# Reading a nanobody interface on an Enterobacter gp53-like protein

The surface this nanobody covers is a patch of strands and adjoining loops, rich in small and polar side chains, on a gp53-like domain-containing protein from Enterobacter. All structures and outcomes here are computed predictions, and none has been checked by experiment.

Target sequence: MKNLPALLTALGFGYGSNHFNVPASGRTLKIIAQSAVVSTNTGASGTVAFPSAFPAACLSVVAMNGDSAADNSTITLINFNPNVTSGFNFRAQGVVSGAVRINYIAIGY

Starting nanobody: DVQLQESGGGLVQAGGSLRLSCAASGSISSIMGMGWWRQAPGKEREFVARISSSGDTNLADSVKGRFTISIDSAENTLALQMNRLKPEDTAVYYCFADYSKTYWGQGTQVTVSS

Folding the sequences together gives this model.
Amino acid sequence: MKNLPALLTALGFGYGSNHFNVPASGRTLKIIAQSAVVSTNTGASGTVAFPSAFPAACLSVVAMNGDSAADNSTITLINFNPNVTSGFNFRAQGVVSGAVRINYIAIGY
Amino acid sequence: DVQLQESGGGLVQAGGSLRLSCAASGSISSIMGMGWWRQAPGKEREFVARISSSGDTNLADSVKGRFTISIDSAENTLALQMNRLKPEDTAVYYCFADYSKTYWGQGTQVTVSS
Repeated sequence: MKNLPALLTALGFGYGSNHFNVPASGRTLKIIAQSAVVSTNTGASGTVAFPSAFPAACLSVVAMNGDSAADNSTITLINFNPNVTSGFNFRAQGVVSGAVRINYIAIGY
Repeated sequence: DVQLQESGGGLVQAGGSLRLSCAASGSISSIMGMGWWRQAPGKEREFVARISSSGDTNLADSVKGRFTISIDSAENTLALQMNRLKPEDTAVYYCFADYSKTYWGQGTQVTVSS
């Protein structure tokens, strides 16, 4: 395991502080994993910008509320469109403040 | 297709203010979000601010409290009010719009002198 990062890099894998690159079938898949604190409006909706946009497509996002709290909350994406590569819009149910921590994983190319 | 036209850039002294505008034209029926990225010389493009169609905003930590993003639905224009500018805000500012895909503008230069 200790030498796995060097082997993966030689095979075309890469990583940074908030992403991994995975070579696949003539393209590089990019995986973003981030925890971000964002403002919500009264409807508990908000928007997230990726730290760097996907070059062509954002295939999927899985997001959850990352705040430690007693109440359960749910993050739902609004109007997800894989051709939109800059970020995503969300609704957070169960949020009682004007800000929420969004923990998410996004994959695209 | 969507075309984006930035304006409002220029030279300003540290502590000053500028207001950038981005006009969107073309087939725009339901823009999901708009915003700004910037690129300083020798650096990678970085996120500045995003506003969704429902009015939700997200600003980079480096500009929170100093920049305000807004959209004028009647004019299909995006604005970035930049207050208390610092030399490190010097960059080319690119407008983006999320519609059928993410569209990018050509950029406007902002230069903040000390």

Numbering runs sequentially along each chain, without an antibody numbering scheme. At the start, the binder's CDR2 lies against target N41, S45 and the strand from G46 to A49, while CDR3 meets the loop from N81 to S86. Binder M32 in CDR1 touches target N79 and N89, and the framework residues W37 and F47 rest on target A49, P51 and S52.

Every replacement is in the binder. Each mutant is built from and compared with the incumbent, the best design so far.

## Mutant 1

What does S52H+F96V do to the starting design?

Result: It is predicted to be very harmful, and no reliable binding pose emerges. Binder S52 in CDR2 only grazes target T47 and N89, while F96 in CDR3 rests on target S86. Histidine may crowd the first site or valine may underfill the second, but their effects cannot be separated.

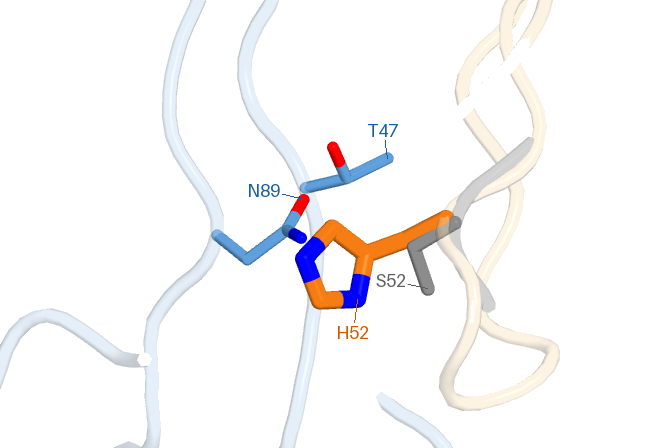
S52H is overlaid on the earlier pose near target T47 and N89, with the old side chain gray, the new one orange and target residues blue. In every panel, a dashed line is a polar contact in that particular model; the text goes by what most predictions agree on, which may be fewer bonds.

## Mutant 2

How does N58R in CDR2 fare?

Result: Predicted binding is sharply reduced. Binder N58 lies against target T47 and hydrogen-bonds to its backbone, whereas the arginine mutant cannot be placed with confidence. A long, charged side chain may be a poor match for this uncharged stretch of strand.

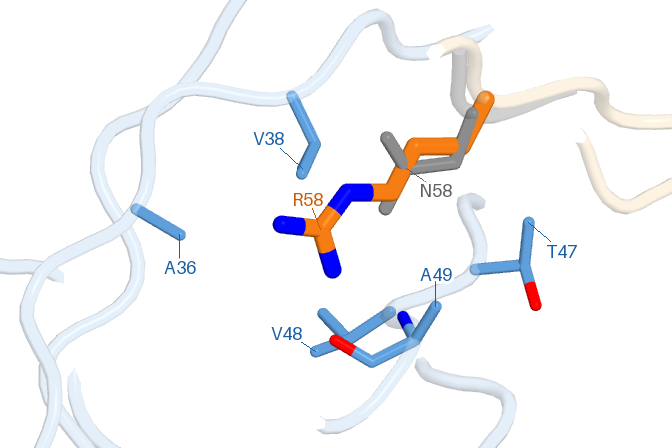
N58R is overlaid on the earlier pose beside target V38, T47, V48 and A49.

## Mutant 3

What follows from S52D+N58G, both in CDR2?

Result: This mutant ranks far worse and has no dependable pose. Glycine removes the side chain that meets target T47, and aspartate brings a charge close to target T47 and N89. Either could be responsible.

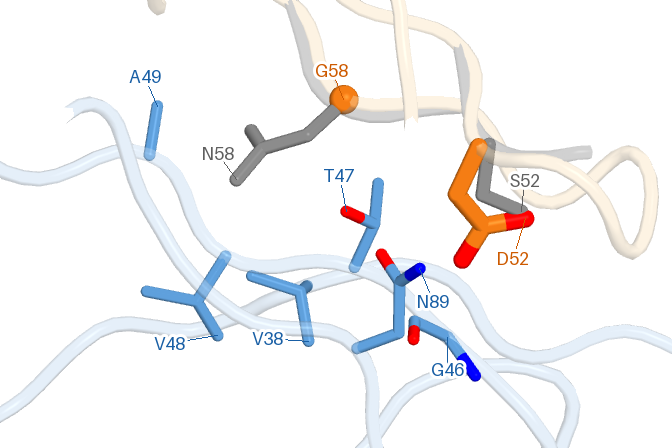
N58G and S52D are overlaid on the earlier pose near target T47, A49 and N89.

## Mutant 4

What is the effect of R50Y in CDR2?

Result: It is predicted to diminish binding greatly. Binder R50 bridges two segments of the target, hydrogen-bonding to T47 and S86 while lying against T47, A49 and G87. With tyrosine the pose is uncertain. A rigid ring probably cannot reproduce arginine's reach and its spread of hydrogen-bond donors.

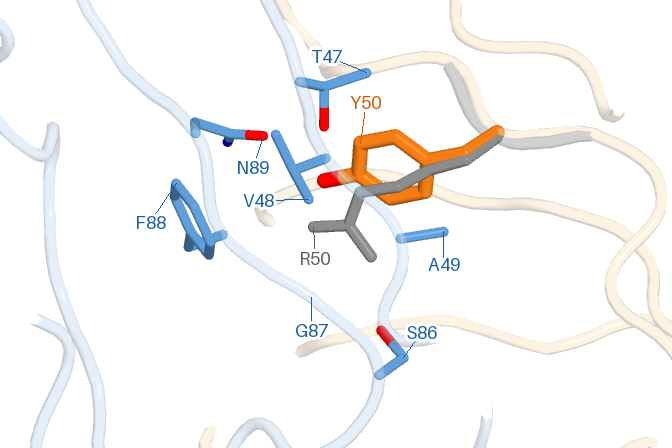
R50Y is overlaid on the earlier pose among target T47, A49, S86 and G87.

## Mutant 5

How does S54T+F96R compare with the incumbent?

Result: It is predicted to bind much more weakly, with no convincing pose. Binder S54 in CDR2 only brushes target N41 and S45, and threonine adds a methyl group there. Arginine puts a charge where F96 offers a nonpolar face to target S86. That is the more drastic change, but it is not tested alone.

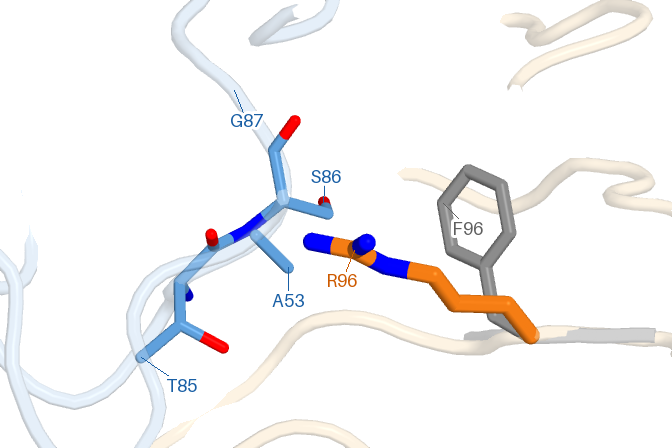
F96R is overlaid on the earlier pose near target T85, S86 and G87.

## Mutant 6

What happens with D98L in CDR3?

Result: Predicted binding falls steeply, and the complex cannot be modelled reliably. Binder D98 sits against target V84 and hydrogen-bonds to target S86. Leucine has a similar shape but cannot accept that bond, which suggests that polarity matters here.

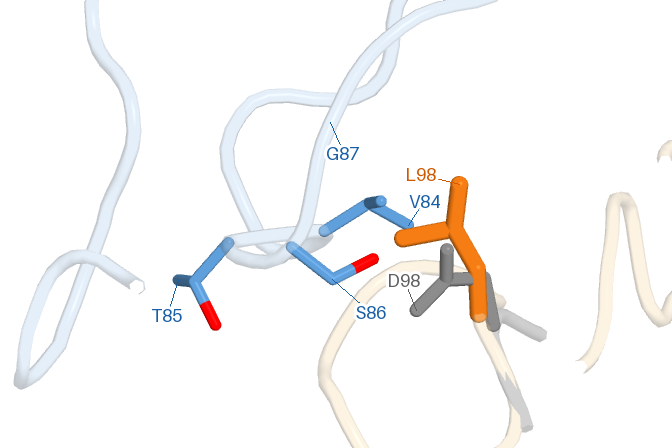
D98L is overlaid on the earlier pose beside target V84 and S86.

## Mutant 7

What does F96L+S100N do in CDR3?

Result: It is predicted to boost binding greatly and becomes the incumbent. Binder L96 rests on target S86 as phenylalanine does, and N100, like serine, only skims target N81 and N83. Binder W37 gains a contact with target S86, perhaps because leucine leaves it more room. These modest shifts do not fully explain the gain, and this mutant cannot divide the credit.

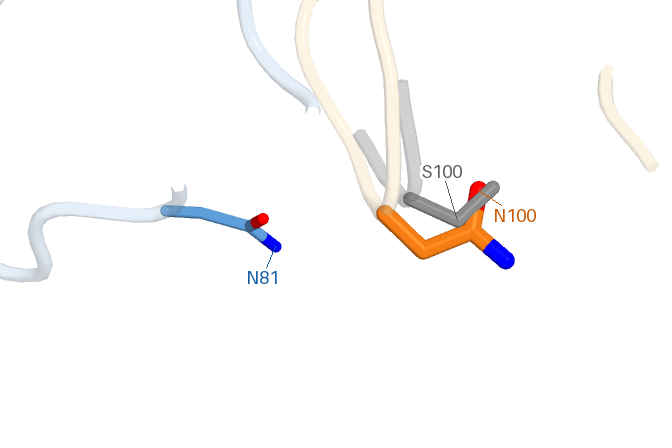
S100N is shown beside target N81.

## Mutant 8

How does D56S in CDR2 fare?

Result: It ranks far worse. Binder D56 hydrogen-bonds to target N41, S45 and the backbone of G46, and lies along this stretch as far as T47. Serine still bonds to N41 and reaches the S45 backbone, but loses the G46 bond and packs only against G46. A single hydroxyl seems unable to do the work of the carboxylate.

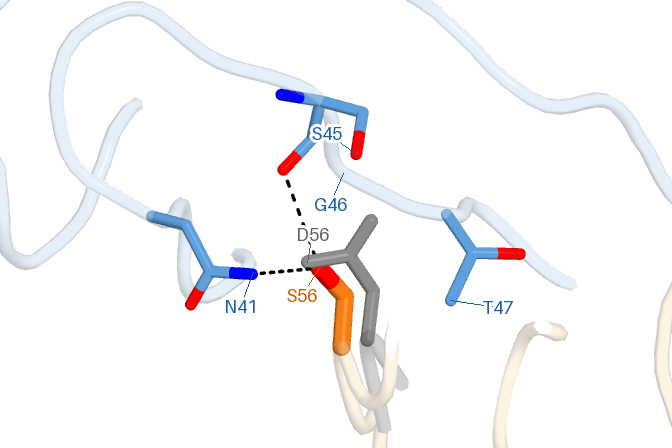
D56S is shown with target N41, S45, G46 and T47.

## Mutant 9

What does R50H do to the incumbent?

Result: It is predicted to be strongly harmful, leaving no trustworthy pose. In the incumbent, binder R50 hydrogen-bonds to the backbone of target V48 as well as to T47 and S86. Histidine is polar, but probably too short to span these partners.

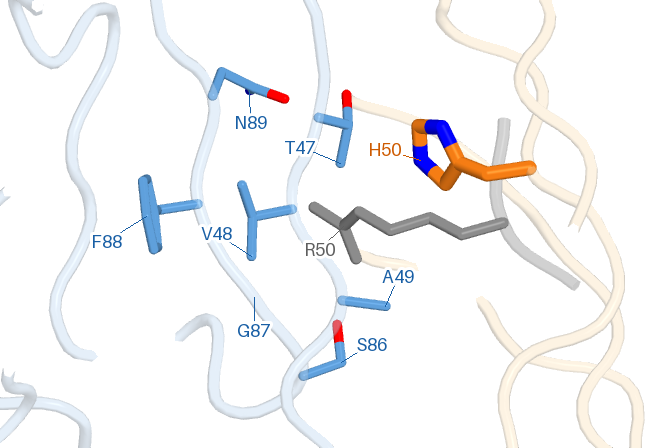
R50H is shown among target T47, V48, A49 and S86.

## Mutant 10

What is the effect of N58M?

Result: Predicted binding is improved, and the incumbent now carries F96L+S100N+N58M. Binder position 58 gives up its hydrogen bond to the target T47 backbone and instead settles against target V38, V48 and A49. Flexible, uncharged methionine plausibly suits this nonpolar patch, which would also fit the poor showing of arginine.

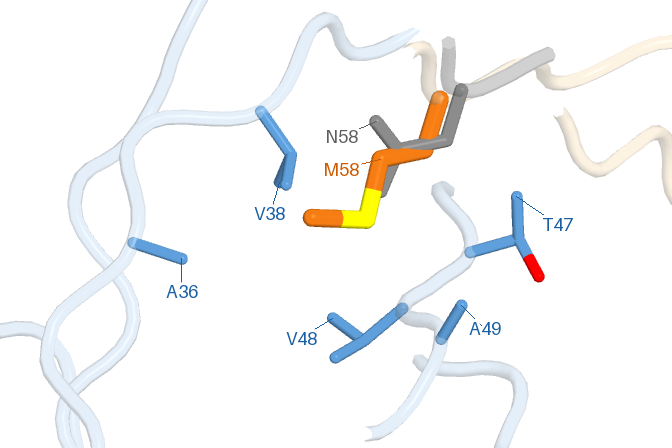
N58M is shown with target V38, T47, V48 and A49.

## Mutant 11

What follows from S54D+D56S in CDR2?

Result: Predicted binding is essentially unchanged, so the incumbent stays. Binder S56 hydrogen-bonds only to the target S45 backbone and touches G46 and T47. The new D54 takes over the bonds to target N41 and S45, and binder S52 gains a contact with target T47. Since D56S alone is costly in an earlier background, the relocated carboxylate appears to compensate.

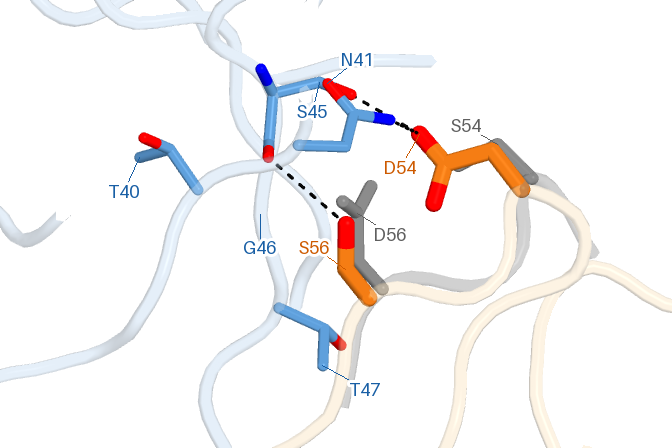
D56S and S54D are shown beside target N41, S45, G46 and T47.

## Mutant 12

How does K101G in CDR3 compare?

Result: This mutant is predicted to bind far more weakly. Binder K101 leans on target N83, whereas glycine scarcely reaches N83 or V84. Elsewhere, binder D56 loses its bond to the target G46 backbone, though binder S52 gains contact with target T47. Lost packing and a floppier CDR3 could both contribute.

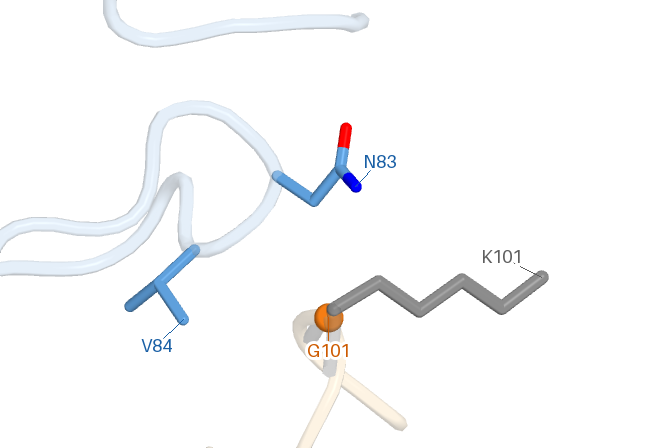
K101G is shown next to target N83 and V84.

## Mutant 13

What happens with S52G+D98R?

Result: The pair ranks far worse, and its position on the target is unresolved. Glycine removes a serine that only grazes target T47 and N89. Arginine reverses the charge of binder D98 and cannot accept a hydrogen bond from target S86. That loss would fit the D98L result, but glycine may share the blame.

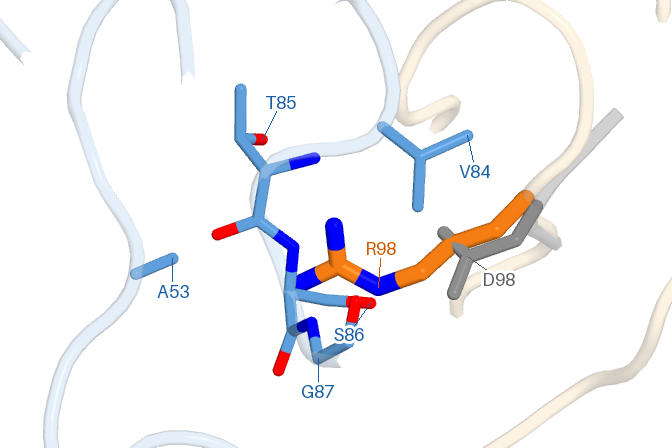
D98R is overlaid on the earlier pose near target V84, T85 and S86.

## Mutant 14

What does N100H do in CDR3?

Result: It is predicted to diminish binding severely, and no credible pose is found. Binder N100 makes only glancing contact with target N81 and N83, so the contacts do not explain the size of the effect. The larger ring may disturb the shape of the loop.

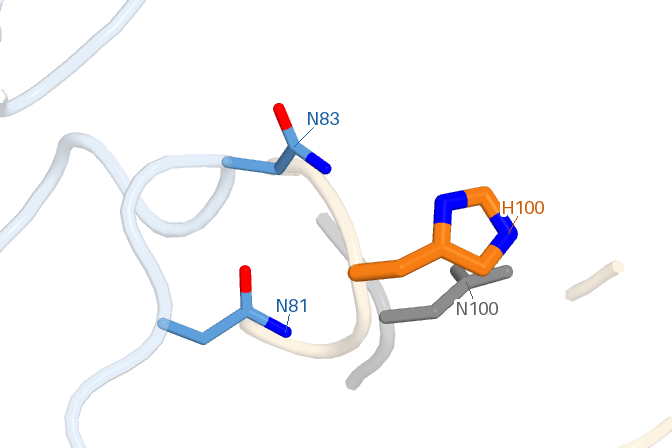
N100H is overlaid on the earlier pose near target N81 and N83.

## Mutant 15

How does S52E fare?

Result: Predicted binding is greatly reduced, again without a dependable pose. Binder S52 makes little contact with target T47 and N89, yet replacing it alone is enough to do the damage. There may be too little room for a long, charged side chain.

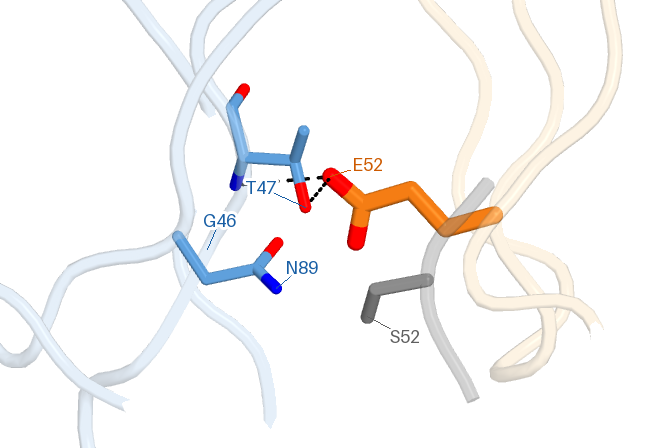
S52E is overlaid on the earlier pose beside target G46, T47 and N89.

## Mutant 16

What is the effect of R50H+L96N?

Result: The combination is predicted to be very harmful. Binder H50 keeps only a contact with target T47, while N96 hydrogen-bonds to target S86. Binder M32 loses its backbone bond to target N89, binder W37 leaves target P51, and binder D56 loses its bond to target S45.

The binder's framework residue E44 gains a salt bridge to target K30 and hydrogen bonds to target H19 and S52. This suggests a shifted pose whose new bonds do not make up for the losses.

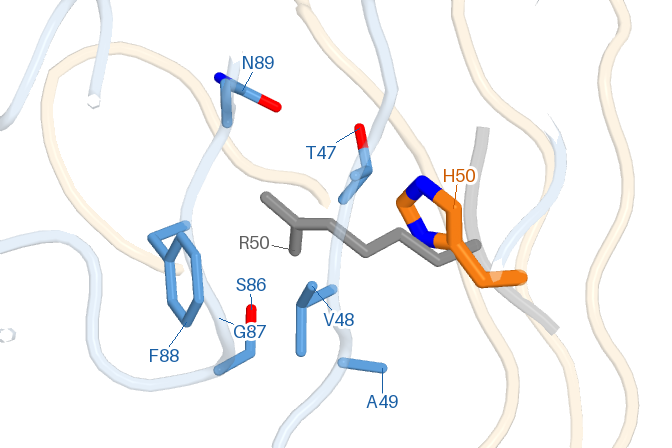
R50H is shown with target T47, V48, A49 and S86.

## Mutant 17

What follows from M58Y+D98H?

Result: It ranks far worse and cannot be positioned reliably. Tyrosine sets a rigid ring where binder M58 fits against target V38, V48 and A49. Histidine removes the carboxylate that bonds to target S86. Either replacement could account for the drop.

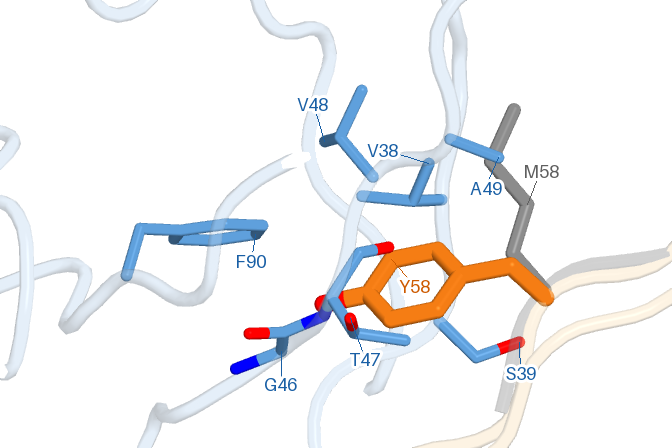
M58Y is overlaid on the earlier pose near target V38, V48 and A49.

## Mutant 18

What does L96F do to the incumbent?

Result: It is predicted to bind more weakly, so leucine stays. Both side chains rest on target S86, and the contacts alone do not tell them apart. This reversal isolates position 96: leucine is predicted to be helpful in its own right, perhaps through a better fit. The separate contribution of S100N remains unknown.

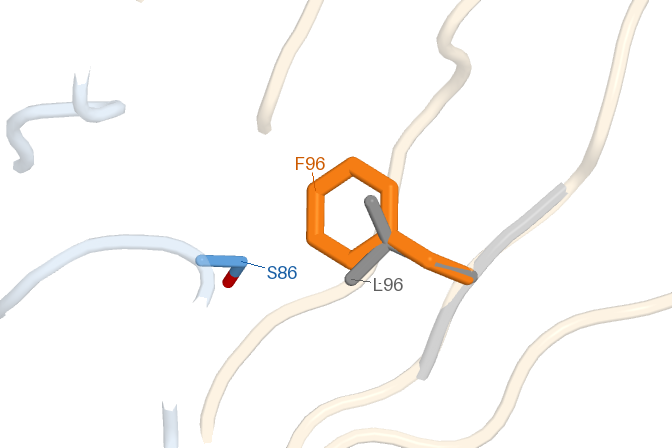
L96F is shown against target S86.

## What this target wants from a binder

The best design is mutant 10, carrying N58M+F96L+S100N. It ranks far better than the start, and its interface is predicted with moderate confidence.

Final sequence: DVQLQESGGGLVQAGGSLRLSCAASGSISSIMGMGWWRQAPGKEREFVARISSSGDTMLADSVKGRFTISIDSAENTLALQMNRLKPEDTAVYYCLADYNKTYWGQGTQVTVSS

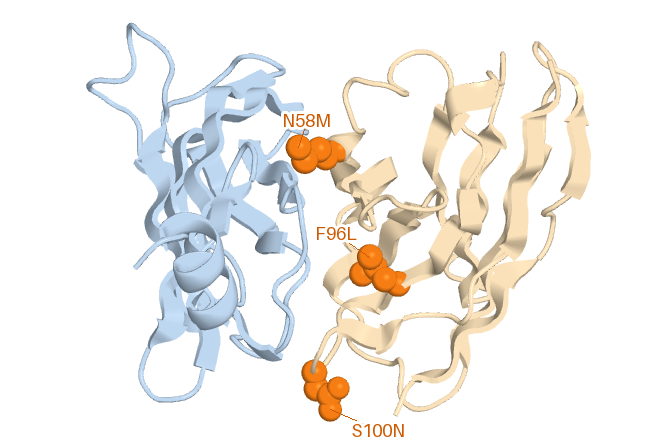
The whole final complex is shown with the target pale blue, the binder pale orange and the side chains that differ from the start as orange spheres.

The predictions favor a polar core: arginine at binder position 50 to span target T47, V48 and S86, and aspartate at 98 to bond with S86. They also favor a carboxylate facing target N41 and S45, supplied from binder position 56 or about equally well from 54.

Around that core, they favor flexible nonpolar side chains, with methionine at binder position 58 against target V38, V48 and A49, and leucine at 96 against target S86. Binder K101 is worth keeping against target N83. Binder M32, W37, F47 and T102 also line the interface, but no mutant replaces them.

The predictions argue against rings at binder position 50, arginine at 58, leucine at 98, glycine at 101, and removing the carboxylate at 56 without supplying another. They also disfavor glutamate at 52 and histidine at 100, where the lightly contacting serine and asparagine are the safer choices.